Nanobody mutations against a YbaB/EbfC family protein

A phenylalanine marks this site, sitting in a loop just after a pair of glycines and an aspartate, beside a helical surface bearing leucine, methionines and acidic side chains. The target is a YbaB/EbfC family nucleoid-associated protein from Spirochaetota, possibly one domain of it. All structures and binding effects here are computed, not measured.

Target sequence: MFDLKKILEQANKIKAKSEQLKQTLSTIEIEGKAGGDFIIIKGLASGNITSVTISDELWNLKDKEMMQAMILGAVNNFLATQKEKIEELSREQMGDLDIPDIFNSFIK

Starting nanobody: EVQLQASGGGLVQPGGSLRLSCAASGIDLDVTIMSWYRQAPGKQREVVATISSRGRTKYQDSVEGRFTISRDMAKNTVYLQMNSLKPEDTAVYFCNARLFFGDSDDYWGQGTQVTVSS

Here is the predicted structure of the unmutated complex.
């Protein structure tokens, strides 16, 4: 027997938890770095980048290919840090469930 | 593991010369920026010379023309040739490595003392 009310209650619960996670991630500052302080990328765990800092020492070397490689390293470090934070908070708010996997399974 | 072994410091008269060496292990100079820093008593640590992974060099104004940073890729070693030394060059000298990748801080060798005194 189909129970529309019970289905809607579960969907609303999942949506509310997902919105709480997104709001929490938007309050958390993270950074990604390469070469110590040579490149620092700051942003929110929700994904907004707020600043990019390039040291004068790196800038003054005038080496475009090295600059590109170090920026790439800092971006990847930022993305790894973001992934770790999302996994940590998903575990805390959803127990052992992964919110992105639940949404992907339900939507697709 | 990254290790930097700096050596070659000592006591020298004004106008003299020294060559510092920094032997690196656990890193590849092709993806590393190497620098020499120095710290005089009561002063902040400052960059003296830097060499990029492609061999481009940059010097602090006060040492340009007197100091030369170089490297030997086969020995994975960075050098600082210090000529026309002055008493104000007296400091502990450190080598530093910055990798292109990762979340790690930069890496530091132990300091080597350079003293310029008559």

Numbering runs sequentially along each chain, not by an antibody scheme. Each round mutates the current lead, initially the starting nanobody, and is judged against it.

The first round changes Leu99 to Pro in CDR3, and the predicted effect is positive. Leucine makes a backbone hydrogen bond with the target's Gly35, whereas proline only grazes Gly35 and Met70. The nanobody's Ser52 also loses its hydrogen bond to target Asp63. These contacts do not explain the gain, though proline may stiffen the loop in a useful shape. Pro99 is carried forward.

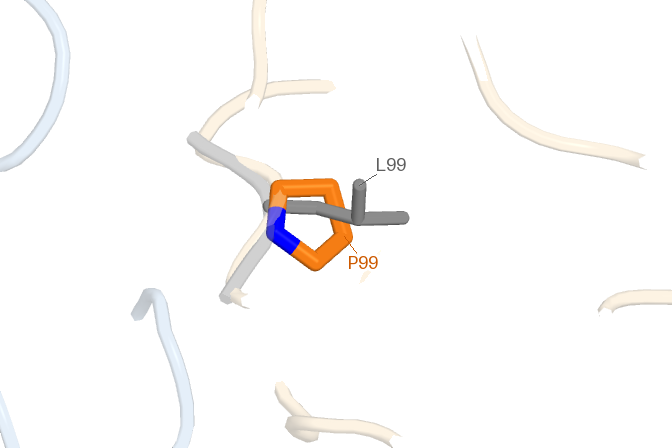
Leu99 to Pro, with the old side chain gray and the new one orange; target residues, blue in the close-ups, are too distant to appear here. These views use one predicted model apiece and draw its polar contacts as dashes; only those that persist from model to model count as bonds in the text.

Arg98 to Tyr, also in CDR3, has a strongly negative predicted effect. Arginine lies against the target's Gly35 and Phe38, hydrogen-bonds to the Gly35 backbone and forms a salt bridge with Asp37. With tyrosine, no reliable binding mode emerges. A rigid, neutral ring probably cannot replace a flexible cation along this loop.

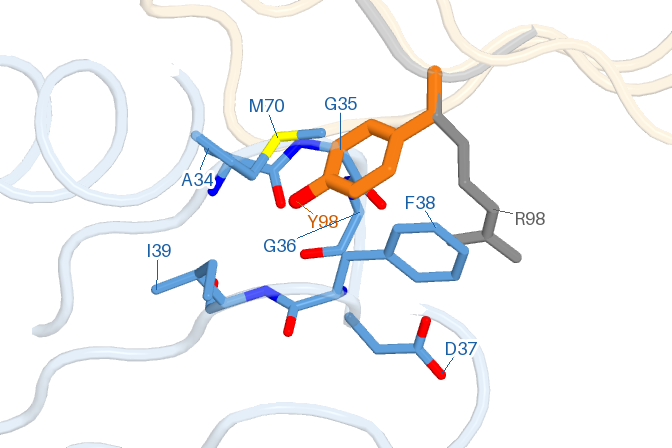
Arg98 to Tyr, overlaid on the earlier pose, with target residues including Gly35, Asp37 and Phe38.

For Ser52 to Tyr in CDR2, the predicted effect is positive. Serine touches only the target's Met66, while tyrosine also reaches Phe38 and Leu61 and hydrogen-bonds to Glu57. The nanobody shifts, its framework residues Tyr37 and Val47 leave Glu57, and Pro99 gains a backbone hydrogen bond with target Gly35. The ring plausibly covers hydrophobic surface that serine leaves open. This becomes the current lead.

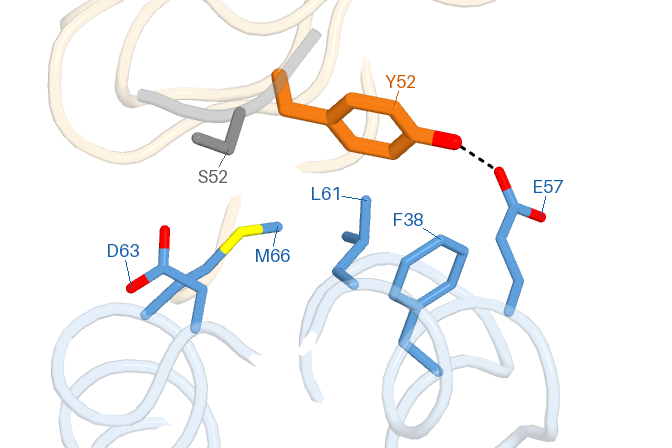
Ser52 to Tyr, with the target's Phe38, Glu57, Leu61 and Met66.

Pairing Ile33 to Val in CDR1 with Arg98 to Asn gives a strongly negative predicted effect. In the current lead, Ile33 rests on the target's Phe38, Met66 and Met70, and Arg98 on Gly35 and Gly36. The double mutant cannot be placed with confidence, and this round alone cannot apportion the blame.

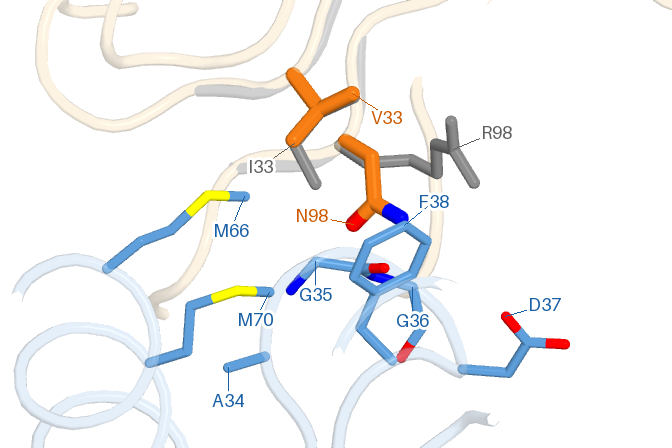
Ile33 to Val and Arg98 to Asn, overlaid on the earlier pose, with target residues including Gly35, Gly36, Phe38, Met66 and Met70.

With Arg98 to His, the predicted effect is strongly negative, and again there is no dependable pose. The arginine in this lead lies along the target's Gly35 and Gly36 without a salt bridge, so that bond alone cannot account for its value. Its reach and positive charge near an acidic surface may both matter, and the shorter, mostly neutral histidine supplies neither.

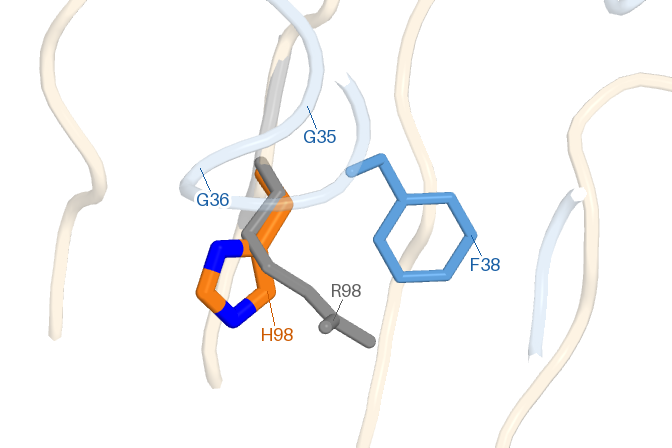
Arg98 to His, overlaid on the earlier pose, with the target's Gly35, Gly36 and Phe38.

Ile33 to Val on its own leaves predicted binding essentially unchanged. Valine keeps the target's Phe38 but loses Met66 and Met70. Meanwhile, the nanobody's Arg98 pairs with target Glu57 and its Ser104 hydrogen-bonds to the backbone of target Lys33, perhaps compensating. This points to Asn98 as the likely problem in the double mutant. The current lead keeps Ile33.

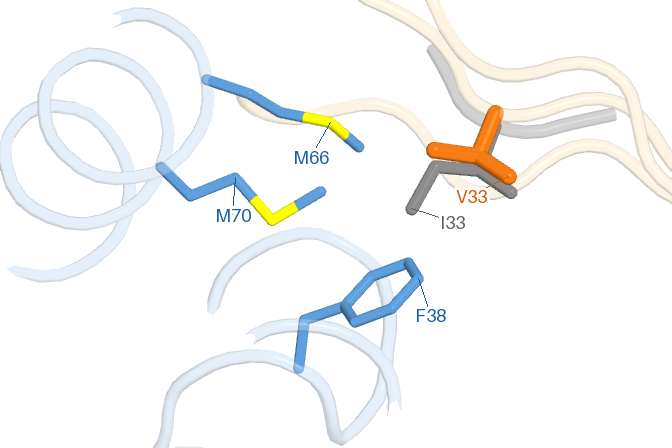
Ile33 to Val, with the target's Phe38, Met66 and Met70.

Changing Ser104 to Gly in CDR3 has a positive predicted effect. Serine leans on the target's Lys33, while glycine makes a backbone hydrogen bond with Gly36. The nanobody's Arg98 regains its bonds to target Gly35 and Asp37, and its Asp103 backbone hydrogen-bonds to target Asn77. Removing the side chain seems to let the two loops meet more closely. Gly104 joins the current lead.

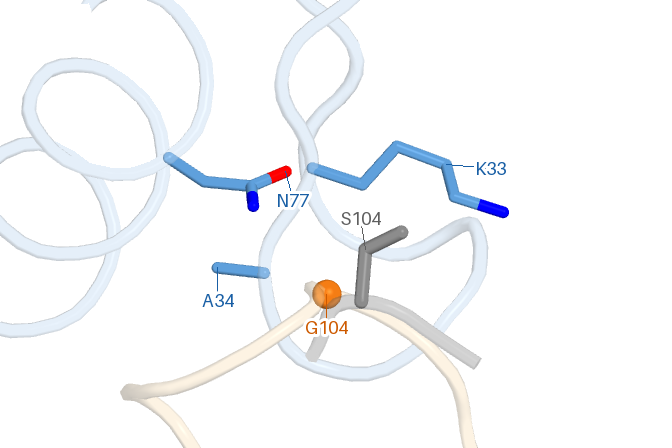
Ser104 to Gly, with the target's Lys33, Ala34 and Asn77.

The predicted effect of Ile33 to Pro is negative. Of the target's Phe38, Met66 and Met70, proline retains only Met66. The nanobody repositions, its Tyr52 trading a hydrogen bond to target Glu57 for one to Asp63. Proline may distort CDR1 or fit the hydrophobic patch poorly, and it is not kept.

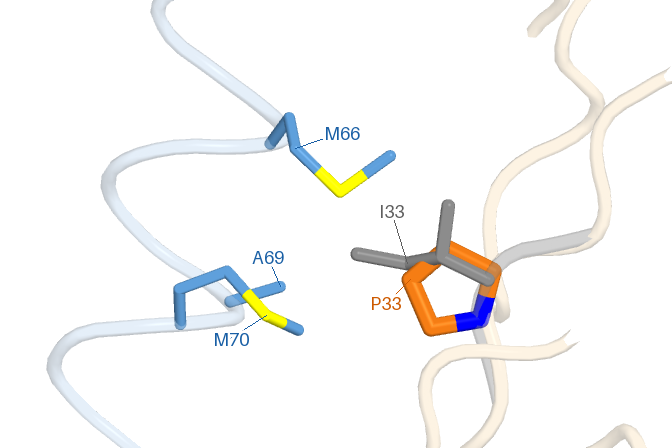
Ile33 to Pro, with the old binder overlaid on the new pose and the target's Met66, Ala69 and Met70.

Reverting Pro99 to Leu produces a large negative predicted effect. Both residues make the same backbone hydrogen bond with the target's Gly35, so the contacts offer no explanation. Proline has now outperformed leucine in two backgrounds, consistent with a role in shaping CDR3. Pro99 stays.

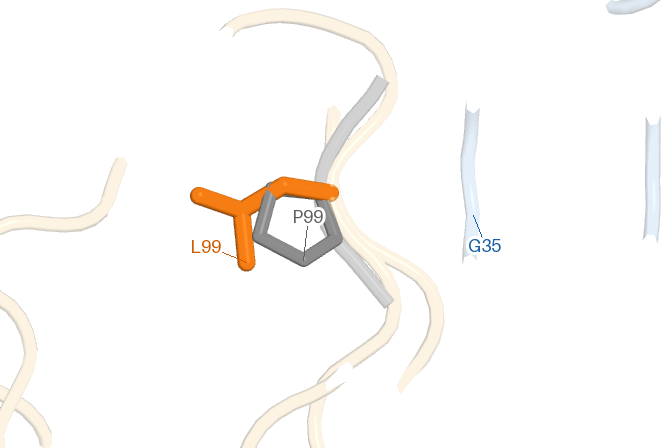
Pro99 to Leu, with the target's Gly35.

Gly102 to Gln and Asp106 to Met, made together in CDR3, have a strongly negative predicted effect. The glycine backbone hydrogen-bonds to the target's Asn77, which glutamine merely brushes. Aspartate sits against target Gly36, and methionine against Gly35 instead. Added bulk may disturb the loop's close approach, but neither mutation is tested alone, and both are dropped.

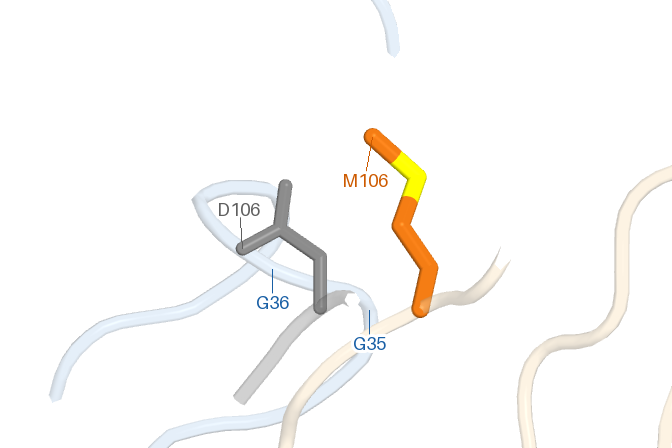
Asp106 to Met, with the target's Gly35 and Gly36.

For Ile33 to Phe, the predicted effect is negative. The ring gives up the target's Phe38 and Met70, contacting Met66 and Ala69 in a shifted pose. The nanobody's Tyr52 leaves target Glu57 and Leu61, and its Arg54 loses a salt bridge with Asp63. Phenylalanine is probably too bulky for isoleucine's place, so Ile33 remains.

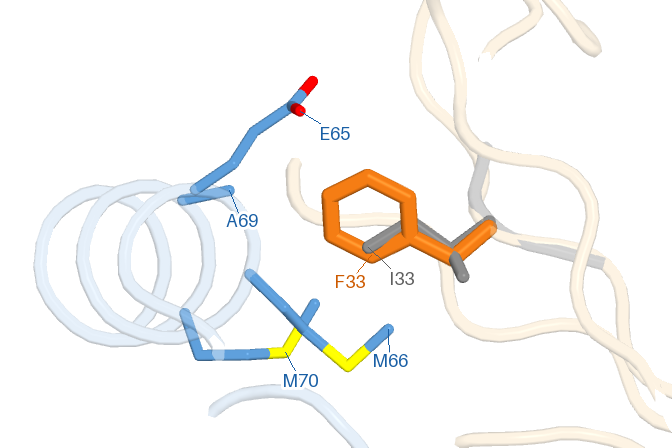
Ile33 to Phe, with the old binder overlaid on the new pose and the target's Glu65, Met66, Ala69 and Met70.

Enlarging Phe101 to Trp in CDR3 has a negative predicted effect. Phenylalanine lies across Ala69, Leu72 and Gly73 on a target helix, but tryptophan holds only Gly73. The nanobody's Asp103 also loses its backbone hydrogen bond to target Asn77. The larger ring appears to sit less well on this surface and is discarded.

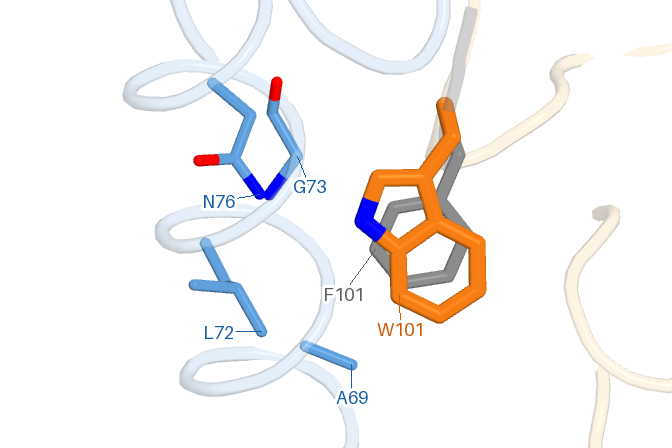
Phe101 to Trp, with the target's Ala69, Leu72, Gly73 and Asn76.

Arg54 to Lys in CDR2 is negative in its predicted effect. Arginine bridges the target's Asp63 and Glu65, whereas lysine finds no lasting partner. The pose moves, pulling the nanobody's Ile33 off target Phe38 and Met70. Since the charge is the same, arginine's broad guanidinium group is the likely advantage. The current lead is unchanged.

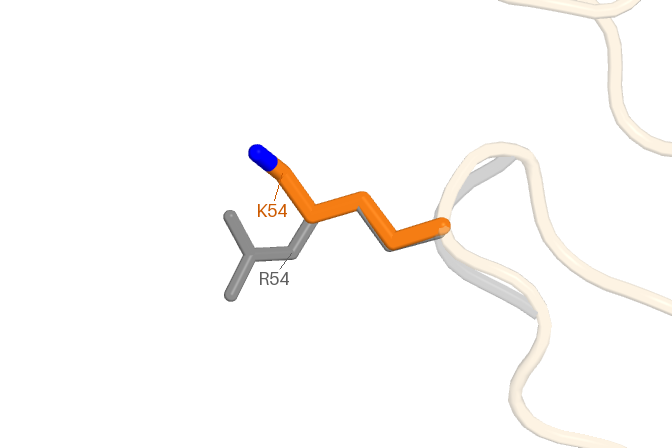
Arg54 to Lys, with the old binder overlaid on the new pose and no target residue near enough to draw.

When the mutation is Ile33 to Thr, the predicted effect is negative. Threonine keeps the target's Phe38 and loses both methionines, and the nanobody's Arg98 swaps target Gly35 and Asp37 for Glu57. Valine, similar in shape, lost the same methionines without penalty in an earlier lead, so the polar hydroxyl may be the liability. Isoleucine is retained.

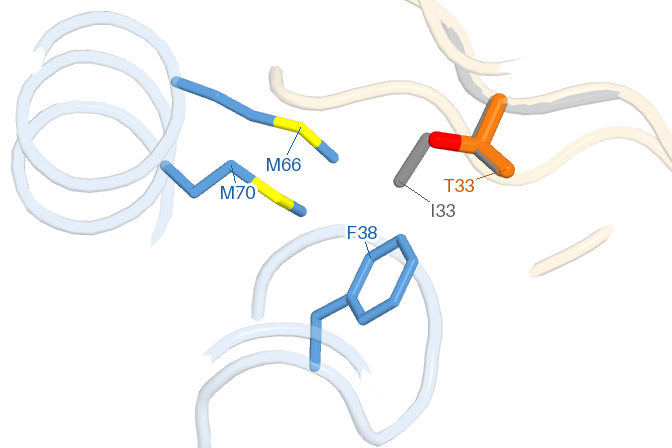
Ile33 to Thr, with the target's Phe38, Met66 and Met70.

Combining Arg54 to Tyr with Arg56 to Lys in CDR2 brings a large negative predicted effect. Tyrosine replaces the salt bridges to the target's Asp63 and Glu65 with a hydrogen bond to Glu65. Arg56 touches target Leu61 and hydrogen-bonds to its backbone, while lysine makes no stable contact. The shifted pose also draws the nanobody's Ile33 away from target Phe38 and Met70. Either mutation could contribute, and neither is kept.

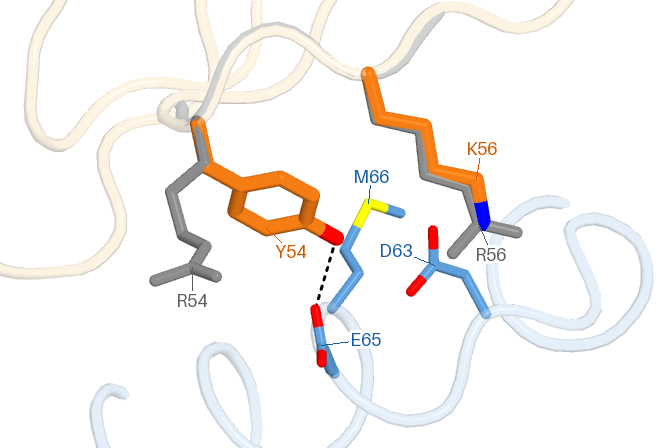
Arg54 to Tyr and Arg56 to Lys, with the old binder overlaid on the new pose and the target's Asp63, Glu65 and Met66.

Tyr52 to Trp in CDR2, together with Asp105 to Ala in CDR3, has a positive predicted effect. Tryptophan keeps the target's Leu61 and Met66 and hydrogen-bonds to Asp63 in place of Glu57. Alanine gives up aspartate's salt bridge with target Lys33 and only skims Gly35 and Gly36. The nanobody's Tyr37 and Val47 return to target Glu57 and its Ile33 regains Leu61, although Arg54 loses Asp63. The indole may suit this mixed hydrophobic and acidic surface, but the credit cannot be divided. Both mutations are carried forward.

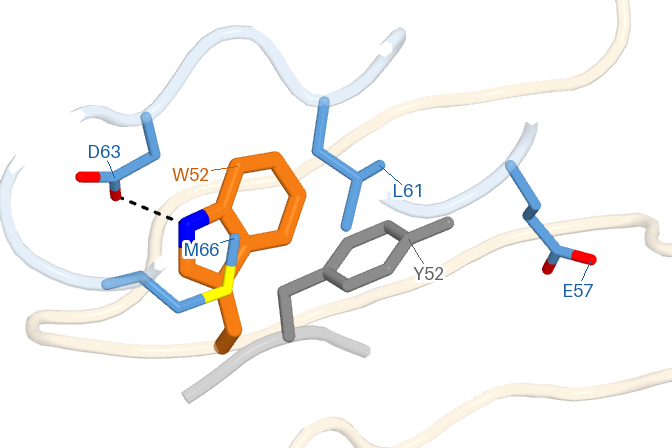
Tyr52 to Trp, with the target's Glu57, Leu61, Asp63 and Met66.

This design, carrying Trp52, Pro99, Gly104 and Ala105, is the best overall. Its predicted binding is far better than the start's, and its interface is modelled with confidence.

Final nanobody: EVQLQASGGGLVQPGGSLRLSCAASGIDLDVTIMSWYRQAPGKQREVVATIWSRGRTKYQDSVEGRFTISRDMAKNTVYLQMNSLKPEDTAVYFCNARPFFGDGADYWGQGTQVTVSS

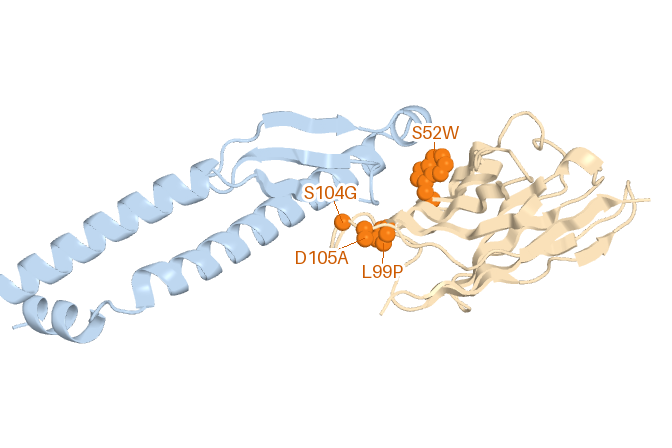
The final complex, with the target pale blue, the nanobody pale orange and the side chains that differ from the start as orange spheres.

Along the target's loop from Gly35 to Phe38, the predictions favor a close backbone fit from CDR3, with arginine at nanobody position 98 reaching Asp37, proline at 99 and glycine at 104. The target's hydrophobic patch of Phe38, Leu61, Met66 and Met70 is best served by a branched aliphatic residue at position 33 and an aromatic with a hydrogen-bond donor at 52. The nanobody's Phe100 and Phe101 cover the target helix around Ala69, and its Gly102 backbone meets Asn77.

At the target's acidic edge, the best design places Tyr37 against Glu57 and Arg56 against Asp63. Arginine is also preferred to lysine at position 54, though it makes no steady contact in the final model. Above all, the predictions argue against replacing Arg98, restoring leucine at 99, or making the paired changes tried at 102 and 106 or at 54 and 56. They also disfavor tryptophan at 101 and proline, phenylalanine or threonine at 33.